The target is a bacterial HIT domain-containing protein.

Target sequence: MDDFYCEQVLSKKTDVNIVAETADAMAFHHTKPFWPVHIVVIPKVHVPSLTSLADYDVTIVHKVLALVTQVAKQIETEHGACRVLTNLGNYQDSKHLHFHVNYGDPLA

Starting minibinder sequence: MTAAERFFRTFLIGLEAAQEAARNGFGNFTIIFEIKDGKSSVSYSVPPKDLTEEERAEFKRFLDETVARAAAQ

Folding the sequences together gives this model.
Amino acid sequence: MDDFYCEQVLSKKTDVNIVAETADAMAFHHTKPFWPVHIVVIPKVHVPSLTSLADYDVTIVHKVLALVTQVAKQIETEHGACRVLTNLGNYQDSKHLHFHVNYGDPLA
Amino acid sequence: MTAAERFFRTFLIGLEAAQEAARNGFGNFTIIFEIKDGKSSVSYSVPPKDLTEEERAEFKRFLDETVARAAAQ
């Protein structure tokens, strides 16, 4: 059941505005953005969190971060800076590893 | 080394430090990376209401030390 929401996006049951995609990761605009630029980057395989990586293929981290880096550089080029955030533990609201790549002041 | 490669390495160091921190009981925080003018940084955030001032200082010291150890290896 923990993969249900990822199955909605990765299974294409919920349409998202894709920014970039590789064999192993996907970047898309957040459907309820918290910042003027708010992109989510996820691995295509289920990895619950950074703290569970020892149980998974470690190369998935490198593949996801490669896409995060690509998107962050695009935003830096366009806007002059970029933030990337990821939550751990009780601050995760979904148990699928995800990175928030964003720019700007929080939306009201 | 390109700016992108430096940013990627900063990510890896920060993530490795976060995993070590979690193994030592500090597993509830946000990792923040920033790229600006081709320079990269990592920082960490825990909402004040979740820790006392003393606990926050201990957490920050531990995390800074962990990042330094990871960067030296």
């Amino acid at each position: 059941m923990d993969d249900f929401y990822c199955e909605q996006v990765l299974s294409k049951k919920t349409d998202v505005n894709i920014v970039a995609e590789t064999a192993d990761a996907m970047a898309f605009h957040h459907t309820k953005p918290f910042w003027p630029v708010h992109i989510v980057v996820i691995p295509k395989v289920h990895v619950p969190s950074l703290t569970s990586l020892a149980d998974y293929d470690v190369t998935i981290v490198h593949k996801v971060l490669a896409l995060v880096t690509q998107v962050a550089k695009q935003i830096e080029t366009e806007h002059g800076a970029c933030r990337v955030l990821t939550n751990l533990g009780n601050y995760q609201d979904s148990k699928h590893l995800h990175f928030h790549v964003n720019y700007g002041d929080p939306l009201a | 080394m390109t700016a992108a490669e430096r940013f990627f390495r900063t990510f890896l160091i920060g993530l490795e430090a976060a995993q070590e921190a979690a193994r030592n009981g500090f597993g509830n925080f946000t990792i923040i990376f920033e790229i600006k003018d081709g320079k990269s940084s990592v920082s960490y955030s825990v909402p004040p209401k979740d820790l006392t001032e003393e606990e926050r200082a201990e957490f920050k010291r531990f995390l800074d030390e962990t990042v330094a150890r990871a960067a030296a290896q």

All structures and binding outcomes described here are computed, not measured.

Q: Binder F11, in the first helix, rests against target L65, V68 and V84. What does F11Y do?

A: The candidate ranks worse than the starting design, which remains the reference. Y11 keeps target L65 and V68 but trades V84 for T69, and binder N28 and I35 lose some packing. The added hydroxyl may make the rigid side chain too long for this site.

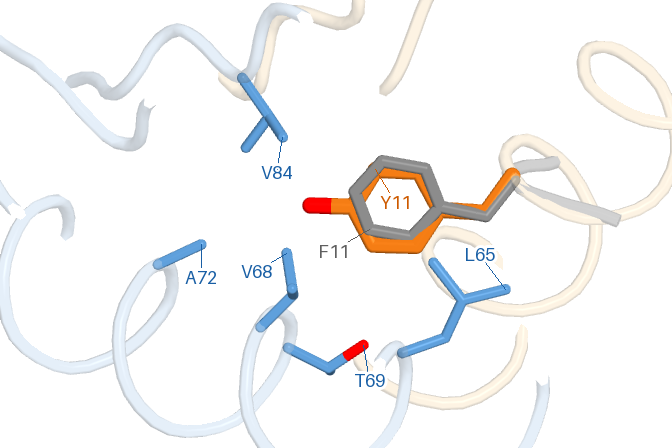
F11Y beside target L65, V68, T69, A72 and V84, with the old side chain gray, the new one orange and target residues blue. In every panel, a dashed line is a polar contact in that particular model; the text goes by what most predictions agree on, which may be fewer bonds.

Q: In a binder loop, D50 hydrogen-bonds to target Y91. How does D50M fare?

A: Predicted affinity is lower. M50 cannot be placed reliably, so the cause is uncertain, though methionine is poorly suited to replace that hydrogen bond.

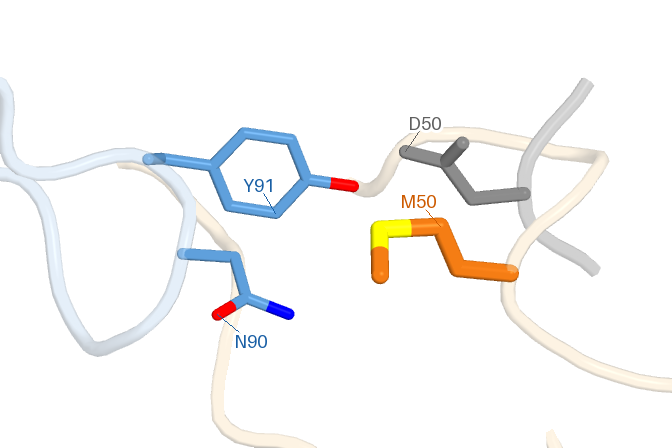
D50M laid onto the reference pose, near target N90 and Y91.

Q: I35, on the binder's first strand, pairs with the backbone of target C82 and touches K73, E76 and C82. What follows from I35E?

A: It ranks worse. The backbone pairing survives, but E35 sits close to target E76, and binder D37 and G38 lose their backbone hydrogen bonds to that residue. Repulsion between the two negative charges is the likely cause.

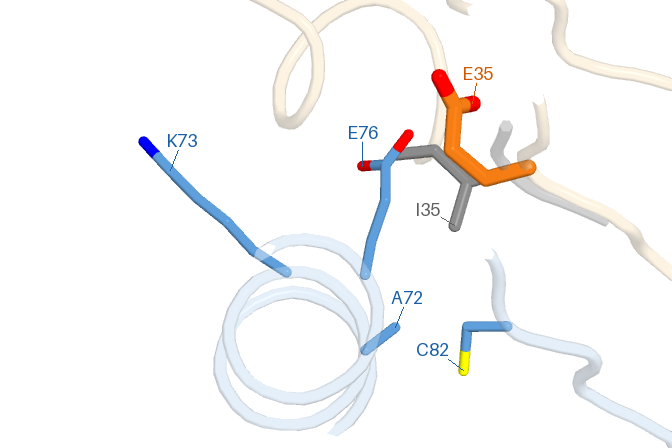
I35E with target A72, K73, E76 and C82.

Q: Binder loop residue V46 only grazes target Y91. What happens with V46W?

A: Predicted affinity drops. Tryptophan also just brushes Y91, while binder D50 and D37 lose their hydrogen bonds to target Y91 and E76, respectively. The bulk may disturb its surroundings without adding useful packing.

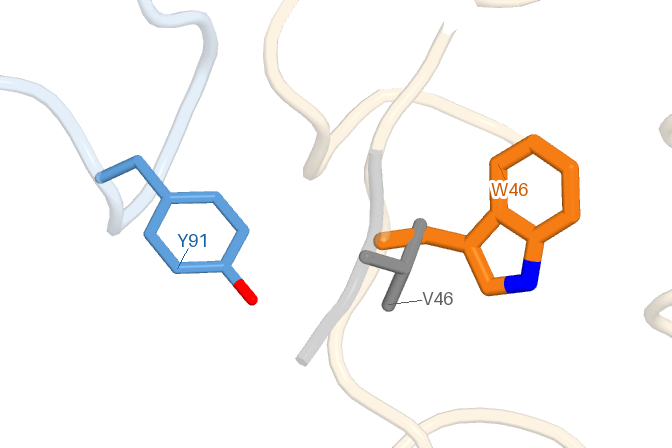
V46W beside target Y91.

Q: Binder strand residue T30 lies against target L85 and hydrogen-bonds to N87. How does T30H compare?

A: This candidate ranks below the reference. Histidine keeps a bond to target N87 and reaches Y91, but leaves L85. Threonine's branched shape probably suits both the strand and the neighboring leucine better.

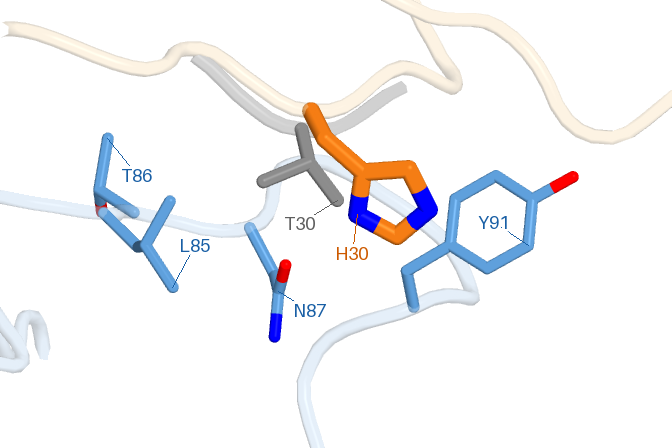
T30H with target L85, T86, N87 and Y91.

Q: Binder F11 touches target L65, V68 and V84, binder F29 pairs with and leans on target L88, and binder E34 skims target C82. What do F11W, F29I and E34Q do together?

A: They rank far worse. The model gives no trustworthy placement for the new residues. Tryptophan may crowd position 11, but no single substitution can be blamed.

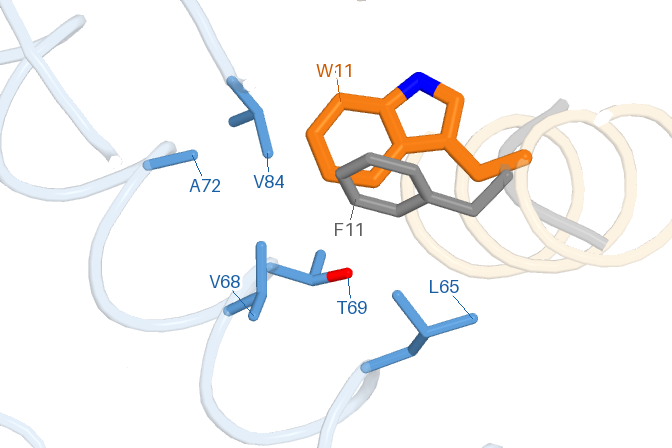
F11W with target L65, V68, T69, A72 and V84.

Q: Binder loop residue D37 hydrogen-bonds through its backbone to target E76. Does D37V matter?

A: Yes, predicted affinity is lower. The pose is too uncertain to show why. Aspartate often suits tight turns, whereas branched valine may resist the shape this loop needs.

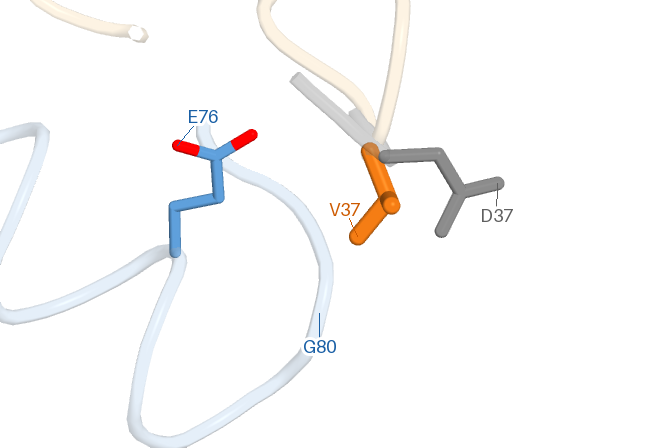
D37V near target E76 and G80.

Q: Q19, in the binder's first helix, hydrogen-bonds to the backbone of target L50. What comes of Q19I?

A: The candidate ranks worse. Isoleucine makes only glancing contact with target L50 and L53. Its side chain cannot form the hydrogen bond, and so little packing probably fails to compensate.

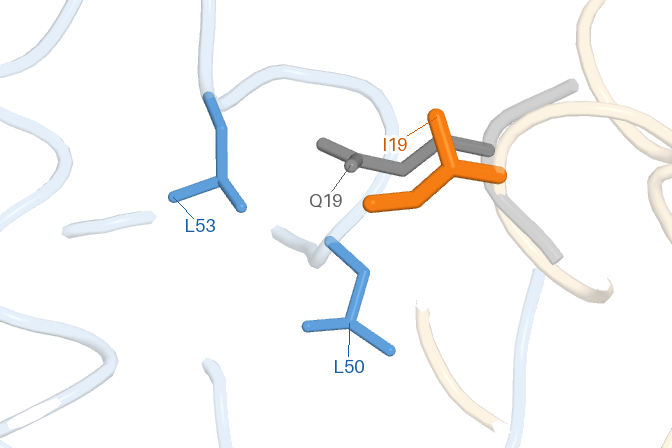
Q19I with target L50 and L53.

Q: Binder strand residue I31 pairs with the backbone of target T86 and sits against T86 and L88. What is the effect of I31L?

A: Predicted affinity is higher, and this candidate becomes the reference. L31 keeps both interactions with target T86 but leaves L88. The binder's helix contacts also change: F11 gains target T69, L15 gains target F99, and F7 trades target T69 and A72 for E76. Leucine's different branching may let helix and strand settle together more comfortably.

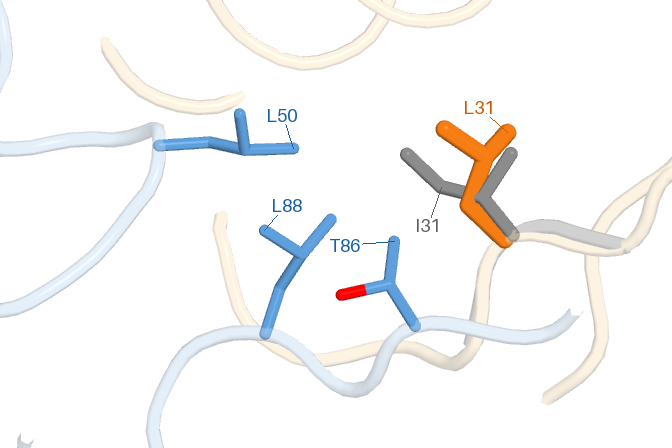
I31L with target L50, T86 and L88.

Q: With L31 in place, what does Q19A do to the binder glutamine that bonds to the backbone of target L50?

A: It ranks worse than the new reference. A19 has no lasting contact with the target, and binder F7 and F11 shift partners. Alanine and isoleucine both lack glutamine's amide, which suggests that its hydrogen bond matters.

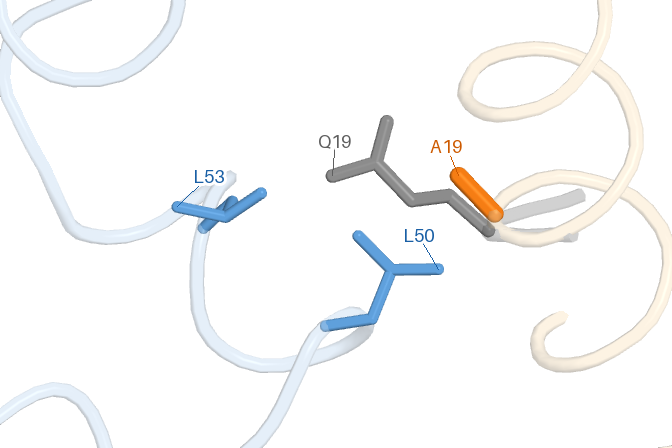
Q19A with target L50 and L53.

Q: Binder F11 now contacts target L65, V68, T69 and V84. How does F11Q fare?

A: It ranks better and joins I31L in the reference. Q11 stays against target L65 and hydrogen-bonds to T69, while binder F7 moves onto target T69, A72 and V84. Flexible glutamine can probably orient a polar group where rigid tyrosine cannot, although the tyrosine candidate also lacks I31L.

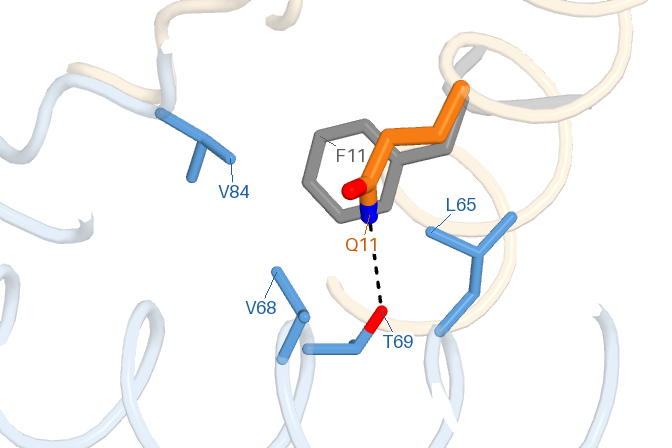
F11Q with target L65, V68, T69 and V84.

Q: Binder A22 touches target T51, binder N28 bonds to target N90 and touches Y91, and binder T30 engages target L85 and N87. What about A22N, N28Q and T30N together?

A: Predicted affinity is much lower. N22 still meets target T51, but Q28 exchanges its contacts for target G89, and N30 hardly reaches target T86 and N87. The lost hydrogen bonds at positions 28 and 30 are plausible causes, though their effects cannot be separated.

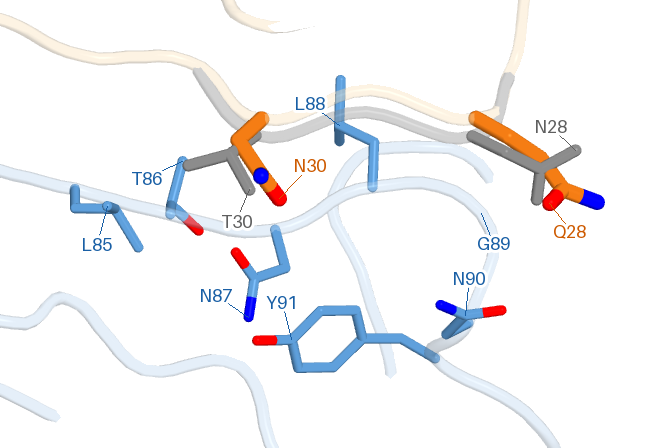
N28Q and T30N with target residues L85 through Y91.

Q: Binder L15 rests on target L50, while F62 and L63, in the binder's second helix, have no stable target contact. What results from L15T, F62I and L63F?

A: The candidate ranks better, and all three substitutions enter the reference. T15 still touches target L50, and I62 and F63 stay off the interface. Binder E34 and I35 gain packing against target R83 and C82, respectively. Repacking within the binder may seat its strand better, but no one substitution can take the credit.

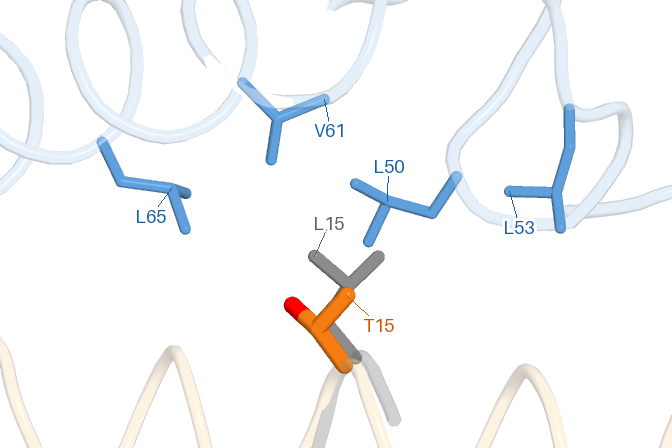
L15T with target L50, L53, V61 and L65.

Q: Binder N28 engages target N90 and Y91, while binder F29 and I32 lie against target L88 and L85, respectively. How do N28L, F29R and I32V compare?

A: Together they rank worse. L28 moves to target L88 and loses the N90 bond. R29 keeps its backbone pairing but turns to target Y91, and V32 touches target R83 and L85. Binder G27 also loses its backbone bond to target G89, so this end of the paired strands may be fraying.

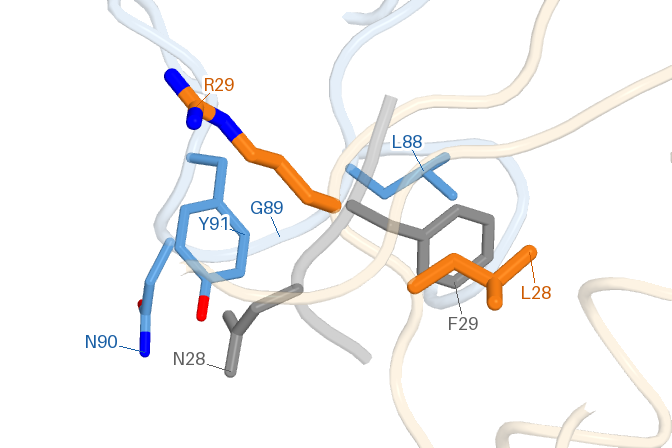
F29R and N28L with target L88, G89, N90 and Y91.

Q: Binder L31 and F33 pair with and rest on target T86 and V84, respectively, and binder D50 bonds to target Y91. What happens with L31Y, F33I and D50N?

A: Predicted affinity falls sharply. Both backbone pairings persist, and Y31 adds contact with target L50 and L88, but I33 loses the packing against V84 and N50 lets go of Y91. Those losses, or crowding by tyrosine, may outweigh the added contacts.

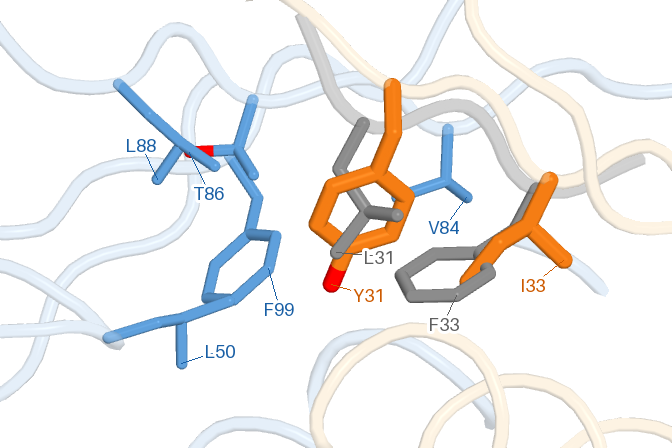
L31Y and F33I with target L50, V84, T86, L88 and F99.

Q: Binder F29, L31 and F33 line one face of the strand, against target L88, T86 and V84. What do F29R, L31K and F33V do?

A: This candidate ranks far worse, and its pose is unreliable. Putting positive charges on a hydrophobic face while shrinking a neighboring side chain would probably be costly, but there are no dependable contacts to confirm this.

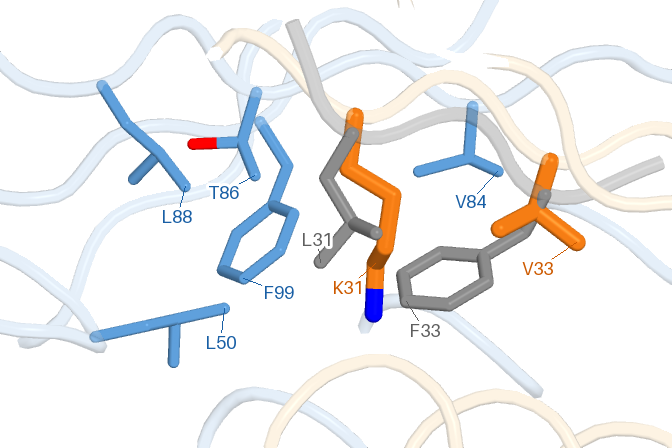
L31K and F33V laid onto the reference pose, with target L50, V84, T86, L88 and F99.

Q: Binder N28 hydrogen-bonds to the backbone of target N90 and touches N90 and Y91. Where does N28S rank?

A: About level with the reference, which keeps N28. Serine preserves those interactions, touches target G89 and bonds to the N90 side chain. A short polar residue seems sufficient here.

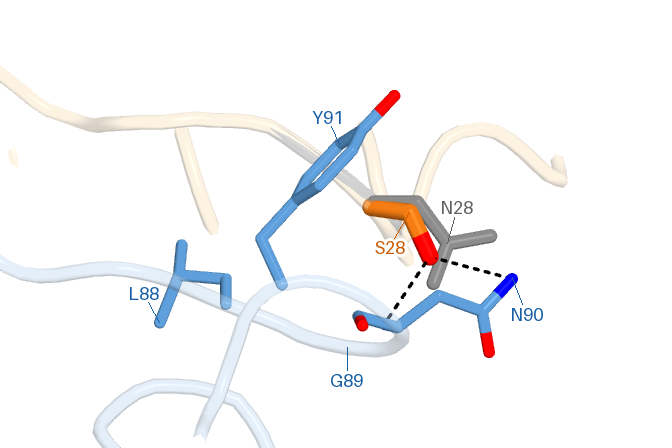
N28S with target L88, G89, N90 and Y91.

Q: Binder loop residue G27 pairs with the backbone of target G89. What does G27I change?

A: Predicted affinity is essentially unchanged, and the reference keeps G27. Isoleucine makes the same backbone bond and adds no packing, so the side chain probably matters little.

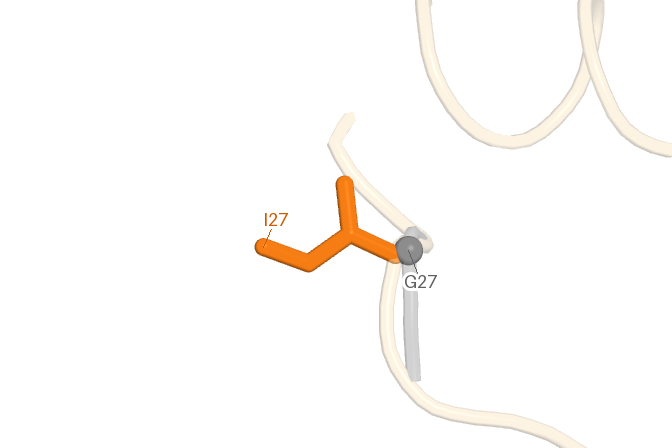
G27I, with no target residue close enough to be drawn.

The best design overall carries F11Q, L15T, I31L, F62I and L63F. It ranks far better than the start, and its interface is predicted with confidence.

Its sequence: MTAAERFFRTQLIGTEAAQEAARNGFGNFTLIFEIKDGKSSVSYSVPPKDLTEEERAEFKRIFDETVARAAAQ

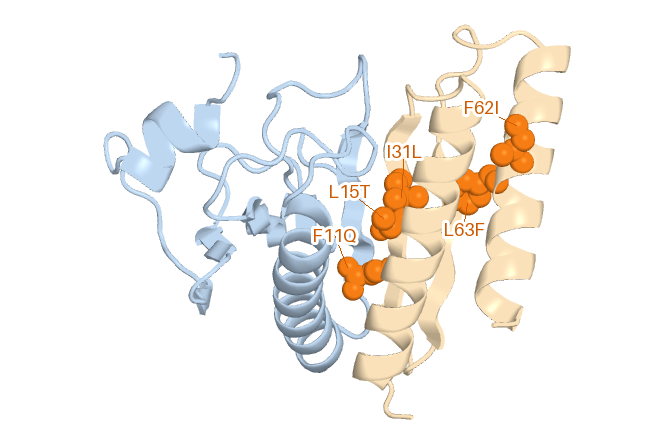
The final complex, with the target pale blue, the binder pale orange and side chains that differ from the start as orange spheres.

The predictions favor a binder strand whose residues 29, 31, 33 and 35 pair with the backbones of target L88, T86, V84 and C82. Hydrophobic side chains suit these positions: phenylalanine at 29 and 33 (varied only in combinations), leucine at 31 and isoleucine at 35. In the binder's first helix, F7, F8 and L12 cover the target helix from H62 to A72, and Q11 bonds to target T69. Binder T15, I62 and F63 are supported only as a group.

Around this core, the predictions favor specific polar residues on the binder: glutamine at 19 for the backbone of target L50, asparagine or serine at 28 for target N90, threonine at 30 for target N87, aspartate at 50 for target Y91, and aspartate in the loop at 37. They disfavor a negative charge at binder position 35, beside target E76, as well as tyrosine at 11, tryptophan at 46, and combinations that put positive charges on the strand's hydrophobic face or shrink F33.